# Antibody Fv variants against a Nipsnap family protein

The target is a Nipsnap family protein from Pseudomonadota.

Target sequence: MNSTVEVLVYRLKPGEGAAFHDIMERISIPLHRSHGMRVIAFGRSVSDPDAYHLVRAYESVEHMTASQDAFYASADWRSGPREAIVARIESSLRSVLAMPEEALAALERATG

Starting Fv, with heavy (HC) and light (LC) chains each numbered sequentially: VH: EVQLVESGGGLVQPGGSLRLSCAASGYTISDAYMHWVRQAPGKGLEWVGMISPKDGRIRFNPNFKDRFTISADTSKNTAYLQMNSLRAEDTAVYYCATTLDIFNPFRYWGQGTLVTVSS VL: DIQMTQSPSSLSASVGDRVTITCKSSQSLFFQELYENLLAWYQQKPGKAPKLLIYWASNLESGVPSRFSGSGSGTDFTLTISSLQPEDFATYYCQQNFQHPRTFGQGTKVEIK

Here is the predicted structure of the unmutated complex.
Amino acid sequence: MNSTVEVLVYRLKPGEGAAFHDIMERISIPLHRSHGMRVIAFGRSVSDPDAYHLVRAYESVEHMTASQDAFYASADWRSGPREAIVARIESSLRSVLAMPEEALAALERATG
Amino acid sequence: EVQLVESGGGLVQPGGSLRLSCAASGYTISDAYMHWVRQAPGKGLEWVGMISPKDGRIRFNPNFKDRFTISADTSKNTAYLQMNSLRAEDTAVYYCATTLDIFNPFRYWGQGTLVTVSS
Amino acid sequence: DIQMTQSPSSLSASVGDRVTITCKSSQSLFFQELYENLLAWYQQKPGKAPKLLIYWASNLESGVPSRFSGSGSGTDFTLTISSLQPEDFATYYCQQNFQHPRTFGQGTKVEIK
Repeated sequence: MNSTVEVLVYRLKPGEGAAFHDIMERISIPLHRSHGMRVIAFGRSVSDPDAYHLVRAYESVEHMTASQDAFYASADWRSGPREAIVARIESSLRSVLAMPEEALAALERATG
Repeated sequence: EVQLVESGGGLVQPGGSLRLSCAASGYTISDAYMHWVRQAPGKGLEWVGMISPKDGRIRFNPNFKDRFTISADTSKNTAYLQMNSLRAEDTAVYYCATTLDIFNPFRYWGQGTLVTVSS
Repeated sequence: DIQMTQSPSSLSASVGDRVTITCKSSQSLFFQELYENLLAWYQQKPGKAPKLLIYWASNLESGVPSRFSGSGSGTDFTLTISSLQPEDFATYYCQQNFQHPRTFGQGTKVEIK
């Protein structure tokens, strides 16, 4: 069975990696999960402390679109971490792929 | 009140060099990004590049990366555009403009400084 | 690079007319984290720097008259002037701030008929 996986990489403002990770870990990721989103992995790049990855999984591209639209339009996001998160991002790159559920589950356990 | 003032424009011969300055007031340039945008006579706007004065990181429009350099002096709250090997097509009004992050448009612009490259 | 195409290149209109200018990007400008389209509109008069009118596709900049409005999403955007005034005769530019290099449309000159 294949799941739809989004790999998102942010380029952050210089020197913001640690603060960004704190917001992600304490606020944004718990908020994702409270809204039913499956977060596979998140963190600072080993090779660049101001590059940041977020890996999220969905049942389909249609499910991904609907879930993200609902989440980012929500009051919880807009009145919560949105401003702090967006203020630290310089750019983002996004790739969407299909991945076997076994591989996703293993990655999720390893990064979890 | 945020203000940006460009200076250093003028007449220069092809192959010459010129340094433009953008003096900022009403905010600290290391809290934001400084951009250069140019406009050839009768033409549209073209983004030249930007600097993050906090750490010196630069992004250029690929058309300019080998001839132009962007720098900043945070102690003077000023950014610079160094232009080398100037060509006739570099004749333009050069503006500086500032953003707090990459997602915001250019809210504050300088008045522009004219660079004329002519024999 | 994201290419921005404005239409028309120029138009003639009378005071009081409704004016519509379109801007098309070569890729989507929607930024999900902000939940906004990263498209701006500027007005420029001869000898002056551009002036921001609309940010994030539809948000009116402070101090800009309410006759200006922006709409659209994804790749297709519109600037509307509901009732043209004498001071609105100018050149208008769209600009994407989704990625570097930041790119502008070629401009639309609005002239007195």

Every structure and every verdict on binding here comes from computation, with no experiment behind it.

## LC Gln32Pro

LC Gln32, in CDR-L1, lies against Tyr72 on a target helix. With proline there, the variant outperforms the starting design in silico and becomes the best design so far. The ring keeps the Tyr72 contact and also meets Arg94 on a target strand. Proline may help both by offering a compact nonpolar surface and by stiffening the loop.

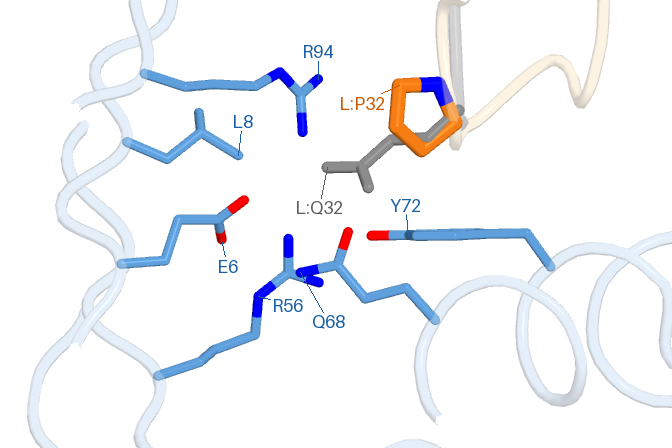
LC Gln32Pro, with the old side chain gray, the new one orange, and target residues including Tyr72 and Arg94 blue. In every panel, a dashed line is a polar contact in that particular model; the description keeps to bonds found in a majority of the models.

## LC Leu34Ser

LC Leu34 touches target Val86 and hydrogen-bonds through its backbone to target Arg82. Serine leaves the ranking essentially unchanged and is not kept. Both contacts survive, while HC Asp101 picks up a salt bridge to target Lys13. The bulk of leucine appears dispensable here.

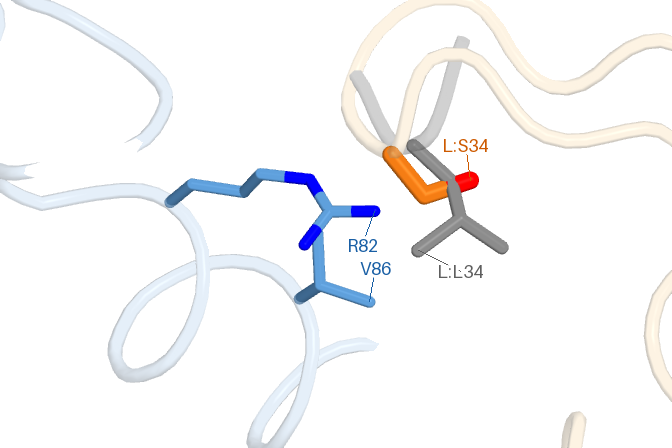
LC Leu34Ser beside target Arg82 and Val86.

## HC Ser52Asn

HC Ser52, in CDR-H2, has no consistent contact with the target. The asparagine variant ranks about level with the best design so far, which stays in place. Asparagine finds no partner either, so the exchange of small polar groups probably matters little to the interface.

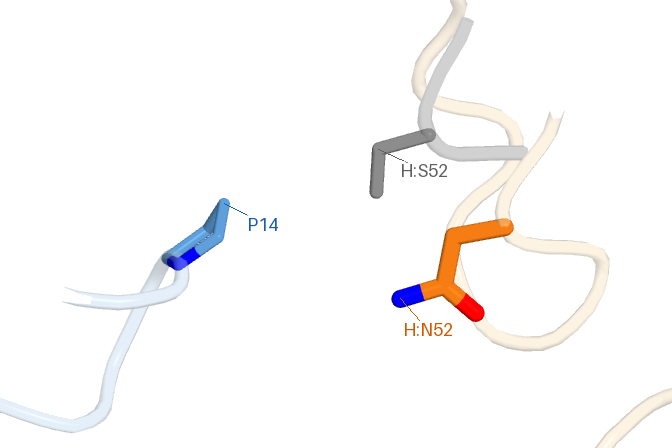
HC Ser52Asn near target Pro14.

## HC Phe103Val

HC Phe103, in CDR-H3, rests on the target's hydrophobic Val86 and Ile89. Shrinking it to valine makes no real difference in silico, and phenylalanine stays. Valine holds Val86 but loses Ile89, and the HC Leu100 backbone gains a hydrogen bond to target Lys13. A smaller hydrophobe seems adequate, perhaps with some compensation from that bond.

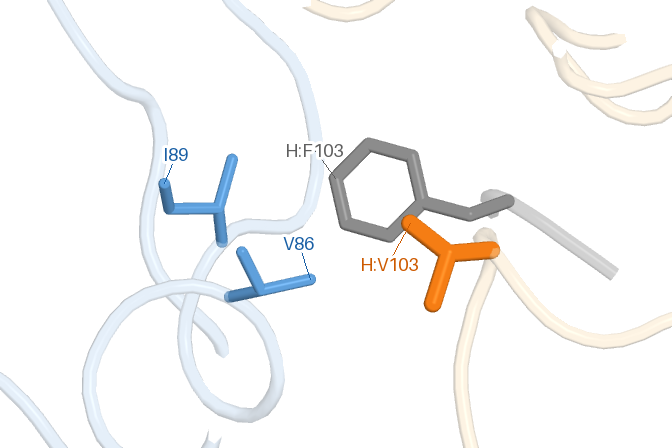
HC Phe103Val with target Val86 and Ile89.

## LC Phe31Leu

LC Phe31, in CDR-L1, also contacts target Ile89. The leucine variant ranks far lower and is discarded. Leucine leaves Ile89 and only grazes target Arg94, and a new salt bridge from HC Asp101 to target Lys13 does not make up the difference. The reach and flat face of the aromatic ring probably matter here, beyond simple hydrophobicity.

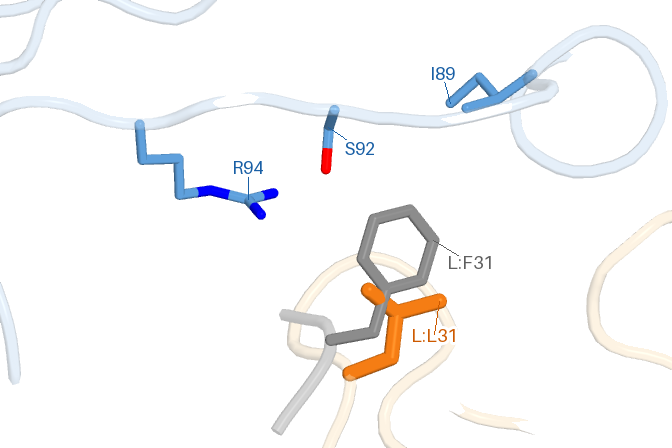
LC Phe31Leu among target Ile89, Ser92 and Arg94.

## HC Tyr33Ala

HC Tyr33, in CDR-H1, leans against Lys13 in a target loop. Cut back to alanine, the design underperforms in silico, so tyrosine is retained. Alanine makes no lasting contact, and HC Ile102 shifts from target Glu90 to Val86 and Ala87. The ring likely covers the lysine's aliphatic stem and may help keep CDR-H3 in position.

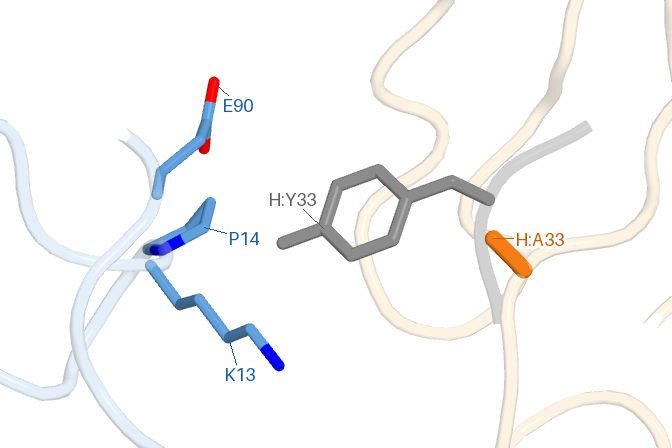
HC Tyr33Ala facing target Lys13, Pro14 and Glu90.

## HC Asp101Glu

HC Asp101, in CDR-H3, makes only glancing contact with target Lys13. Glutamate ranks higher, and this replacement joins LC Pro32 in the best design so far. The longer side chain settles against target Ala87. Since the charge is the same, the extra methylene probably helps through reach and a little added packing.

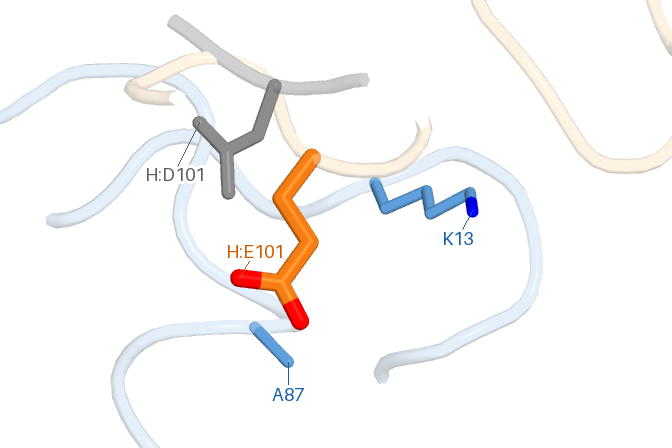
HC Asp101Glu with target Lys13 and Ala87.

## HC Ser52Leu + LC Phe31Leu

In the current model, HC Ser52 just brushes target Pro14, while LC Phe31 sits on target Val86 and Ile89. The double variant underperforms in silico and is dropped. HC Leu52 only skims target Pro14 and Glu90, and LC Leu31 trades its hydrophobic partners for faint contacts with target Ser92 and Arg94. Because LC Phe31Leu was harmful alone, it is the likelier cause. The separate effect of HC Leu52 is unknown.

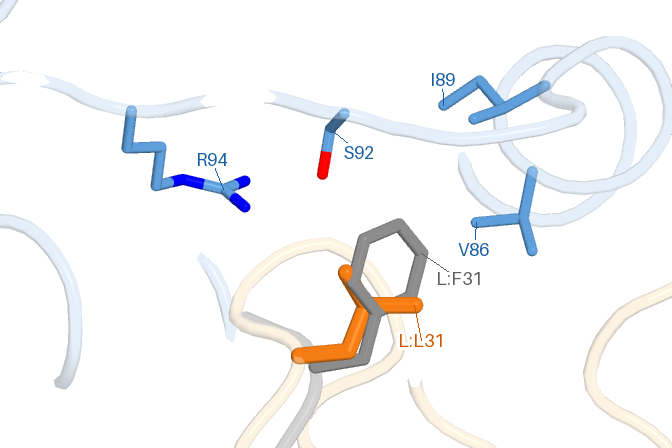
LC Phe31Leu in the double variant, with target Val86, Ile89, Ser92 and Arg94.

## LC His100Phe

LC His100 belongs to CDR-L3 and makes no regular contact with the target. The ranking holds steady with phenylalanine, and the replacement is not adopted. The new ring is no more engaged than the old one, presumably because the position is too far from the target.

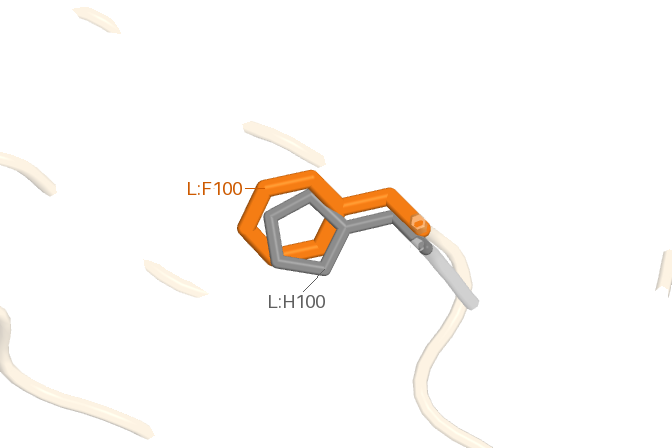
LC His100Phe, with no target residue near enough to be drawn.

## LC Leu34Lys

LC Leu34 still has its contact with target Val86 and its backbone hydrogen bond to target Arg82. Lysine comes out roughly even, so leucine remains. The Val86 contact persists, but the hydrogen bond does not. With leucine, serine and lysine ranking alike, neither the side chain nor that bond looks decisive.

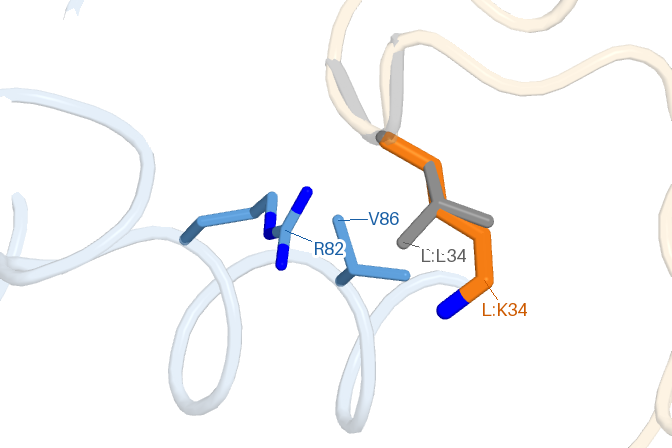
LC Leu34Lys next to target Arg82 and Val86.

## HC Arg57Lys + HC Leu100Phe

HC Arg57, in CDR-H2, touches target Pro14 and forms a salt bridge with target Glu90, though it also sits near the like-charged target Arg11. HC Leu100, in CDR-H3, is at the fringe of target Lys13. The pair ranks lower and is not carried forward. HC Lys57 retains only Pro14, and HC Phe100 finds no stable contact. Giving up Glu90 with nothing in exchange may be costly, but the two replacements cannot be separated.

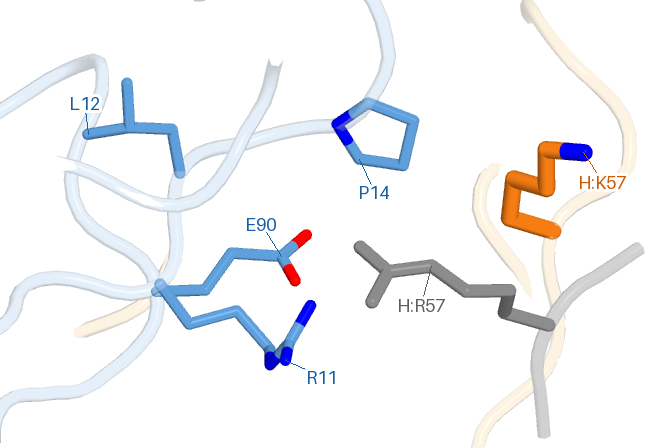
HC Arg57Lys with target Arg11, Pro14 and Glu90.

## HC Glu101Asp + LC Glu33Val

HC Glu101 rests against target Ala87. LC Glu33, in CDR-L1, lies among target Tyr10, Tyr72 and Trp77. It forms a hydrogen bond to Tyr10, a backbone hydrogen bond to Trp77 and a salt bridge to target Arg94. This variant underperforms badly in silico and is rejected.

The Fv can no longer be placed reliably on the target, so there are no new contacts to interpret. Earlier designs with HC Asp101 modelled well, which points to LC Val33. Valine has no way to replace the carboxylate's polar interactions.

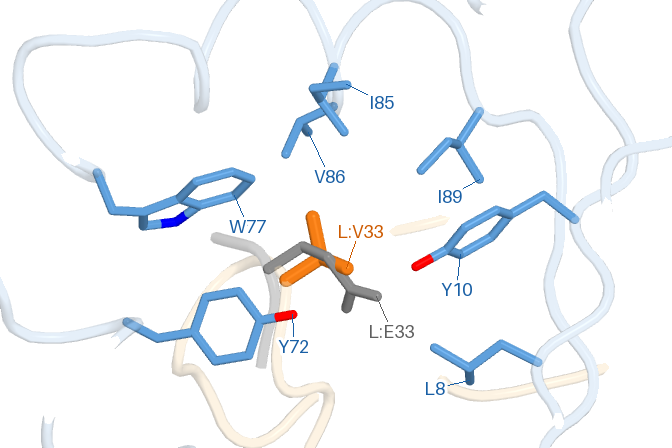
LC Glu33Val with target residues including Tyr10, Tyr72 and Trp77.

## HC Arg107Glu + LC Tyr35Phe

HC Arg107, in CDR-H3, has no steady partner on the target. LC Tyr35, in CDR-L1, lies along the target helix at Asp69, Tyr72 and Ala73. Together the replacements rank higher, and both enter the best design so far.

LC Phe35 keeps the same helix contacts, suggesting the hydroxyl is unnecessary, and HC Glu107 stays clear of the target. HC Glu101 moves from target Ala87 to a salt bridge with target Lys13. The hydrogen bonds from HC Tyr33 to target Glu90 and from LC Leu34 to target Arg82 disappear. A more negative CDR-H3 might suit the nearby lysine, but the contacts do not clearly explain the gain or assign it to either replacement.

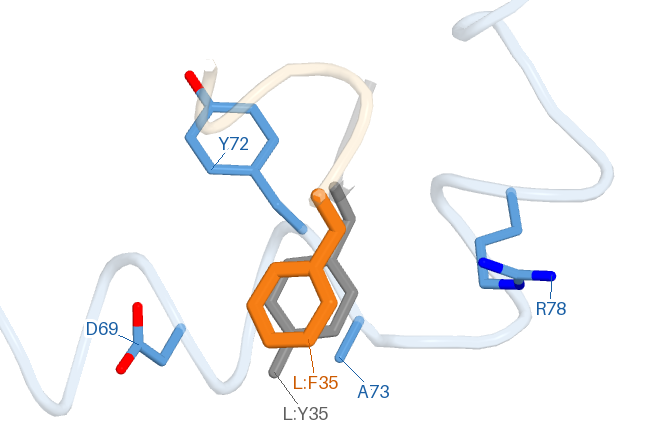
LC Tyr35Phe along target Asp69, Tyr72 and Ala73.

## HC Arg59Lys + LC Glu33Tyr

HC Arg59, in CDR-H2, forms a salt bridge with Glu90 on a target strand. LC Glu33 still engages target Tyr10, Tyr72, Trp77 and Arg94. The variant falls far down the ranking, and neither replacement is kept. Its binding mode is too uncertain to read. Tyrosine removes the negative charge and may crowd the aromatic site, consistent with the valine result, although lysine could also be a poor substitute at HC 59.

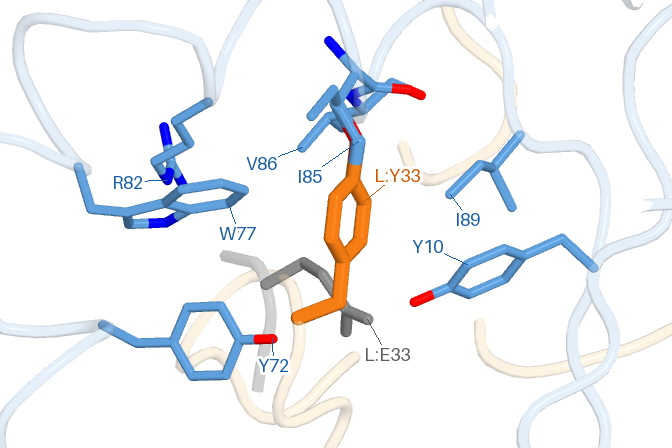
LC Glu33Tyr among target residues including Tyr10, Tyr72 and Trp77.

## HC Arg57Ile + HC Leu100Glu

At this stage HC Arg57 contacts only target Pro14, and HC Leu100 has no persistent contact. The combination outperforms the best design so far in silico and takes its place.

HC Ile57 spreads across target Lys13, Pro14 and Glu90, while HC Glu100 stays off the target. Lys13 exchanges its salt bridge with HC Glu101 for one with HC Asp55 and gains a hydrogen bond from HC Tyr33. A branched hydrophobe plausibly fits the proline and the neighboring side-chain stems better than arginine or lysine does. The added negative charge at HC 100 may also contribute, so the credit belongs to the pair.

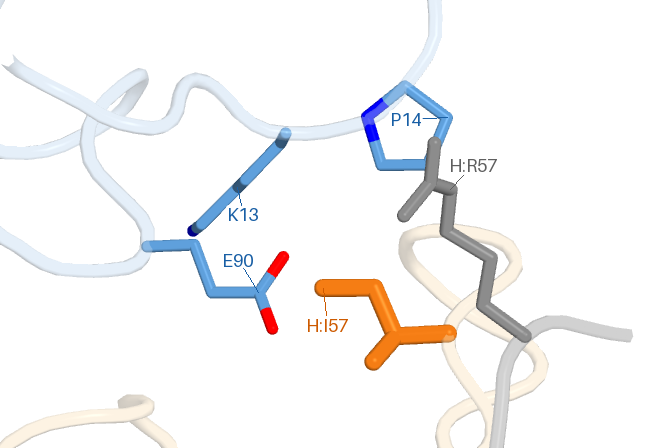
HC Arg57Ile with target Lys13, Pro14 and Glu90.

## HC Arg59Leu + LC Phe30Tyr

HC Arg59 pairs with target Glu90 despite the nearby positive charge of target Arg11. LC Phe30, in CDR-L1, only brushes target Asp69. A steep drop in rank follows, and the variant is set aside. No dependable arrangement of the complex emerges. Loss of the salt bridge is the more natural suspect, since leucine is uncharged, but the added hydroxyl at LC 30 cannot be excluded.

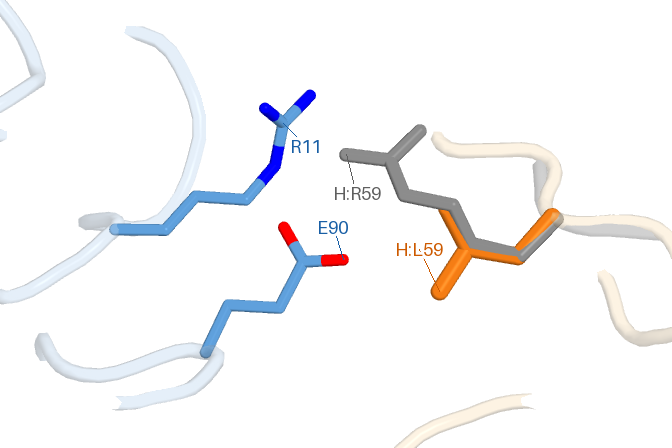
HC Arg59Leu near target Arg11 and Glu90, with the variant superimposed on the earlier design's pose.

## LC Glu33Thr

LC Glu33 retains its hydrogen bonds to target Tyr10 and Trp77, its contact with target Tyr72 and its salt bridge to target Arg94. Threonine underperforms by a wide margin in silico, so glutamate stays. Again the model cannot settle on a binding mode, and this time a single replacement is responsible. As valine and tyrosine also suggested, the site probably needs both the length and the charge of glutamate.

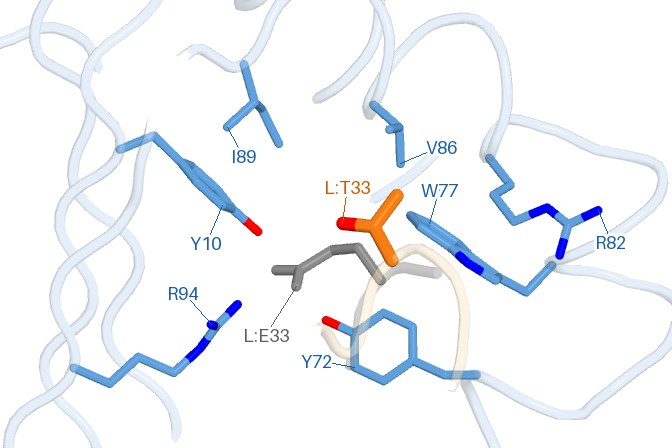
LC Glu33Thr superimposed on the earlier design's pose, with target residues including Tyr10, Tyr72, Trp77 and Arg94.

## The final design

The best design overall carries HC Arg57Ile + HC Leu100Glu + HC Asp101Glu + HC Arg107Glu + LC Gln32Pro + LC Tyr35Phe. It ranks far higher than the starting Fv, and its interface is predicted with confidence.

Final sequences: VH: EVQLVESGGGLVQPGGSLRLSCAASGYTISDAYMHWVRQAPGKGLEWVGMISPKDGIIRFNPNFKDRFTISADTSKNTAYLQMNSLRAEDTAVYYCATTEEIFNPFEYWGQGTLVTVSS VL: DIQMTQSPSSLSASVGDRVTITCKSSQSLFFPELFENLLAWYQQKPGKAPKLLIYWASNLESGVPSRFSGSGSGTDFTLTISSLQPEDFATYYCQQNFQHPRTFGQGTKVEIK

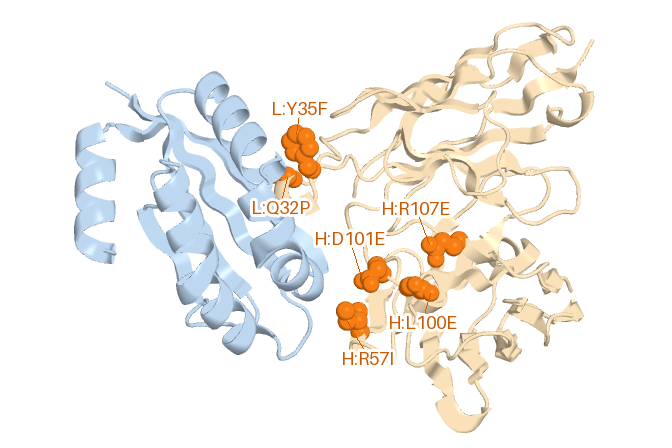
The whole final complex, with the target pale blue, the Fv pale orange and the side chains that differ from the start as orange spheres.

## What this target wants from a binder

The predictions favor a CDR-L1 built around LC Glu33, whose carboxylate reaches target Tyr10 and Arg94. They also favor an aromatic LC Phe31 on target Val86 and Ile89, LC Pro32 against target Tyr72 and Arg94, and a ring at LC 35 along the target helix, where no hydroxyl seems needed.

On the heavy chain, the favored arrangement surrounds target Lys13, Pro14 and Glu90. HC Tyr33 and HC Asp55 give the lysine polar partners, HC Ile57 and HC Ile102 supply nonpolar surface, and HC Arg59 pairs with the glutamate. Glutamate ranks above aspartate at HC 101. The glutamates at HC 100 and HC 107 make no steady contact, and their support comes only from paired replacements, as does that for HC Ile57 and LC Phe35.

The models argue against removing the charge at LC 33 or the rings at LC 31 and HC 33. HC Arg59 is also best left alone, although it was never changed in isolation. Little predicted binding is gained or lost with serine or lysine at LC 34, asparagine at HC 52, phenylalanine at LC 100 or valine at HC 103.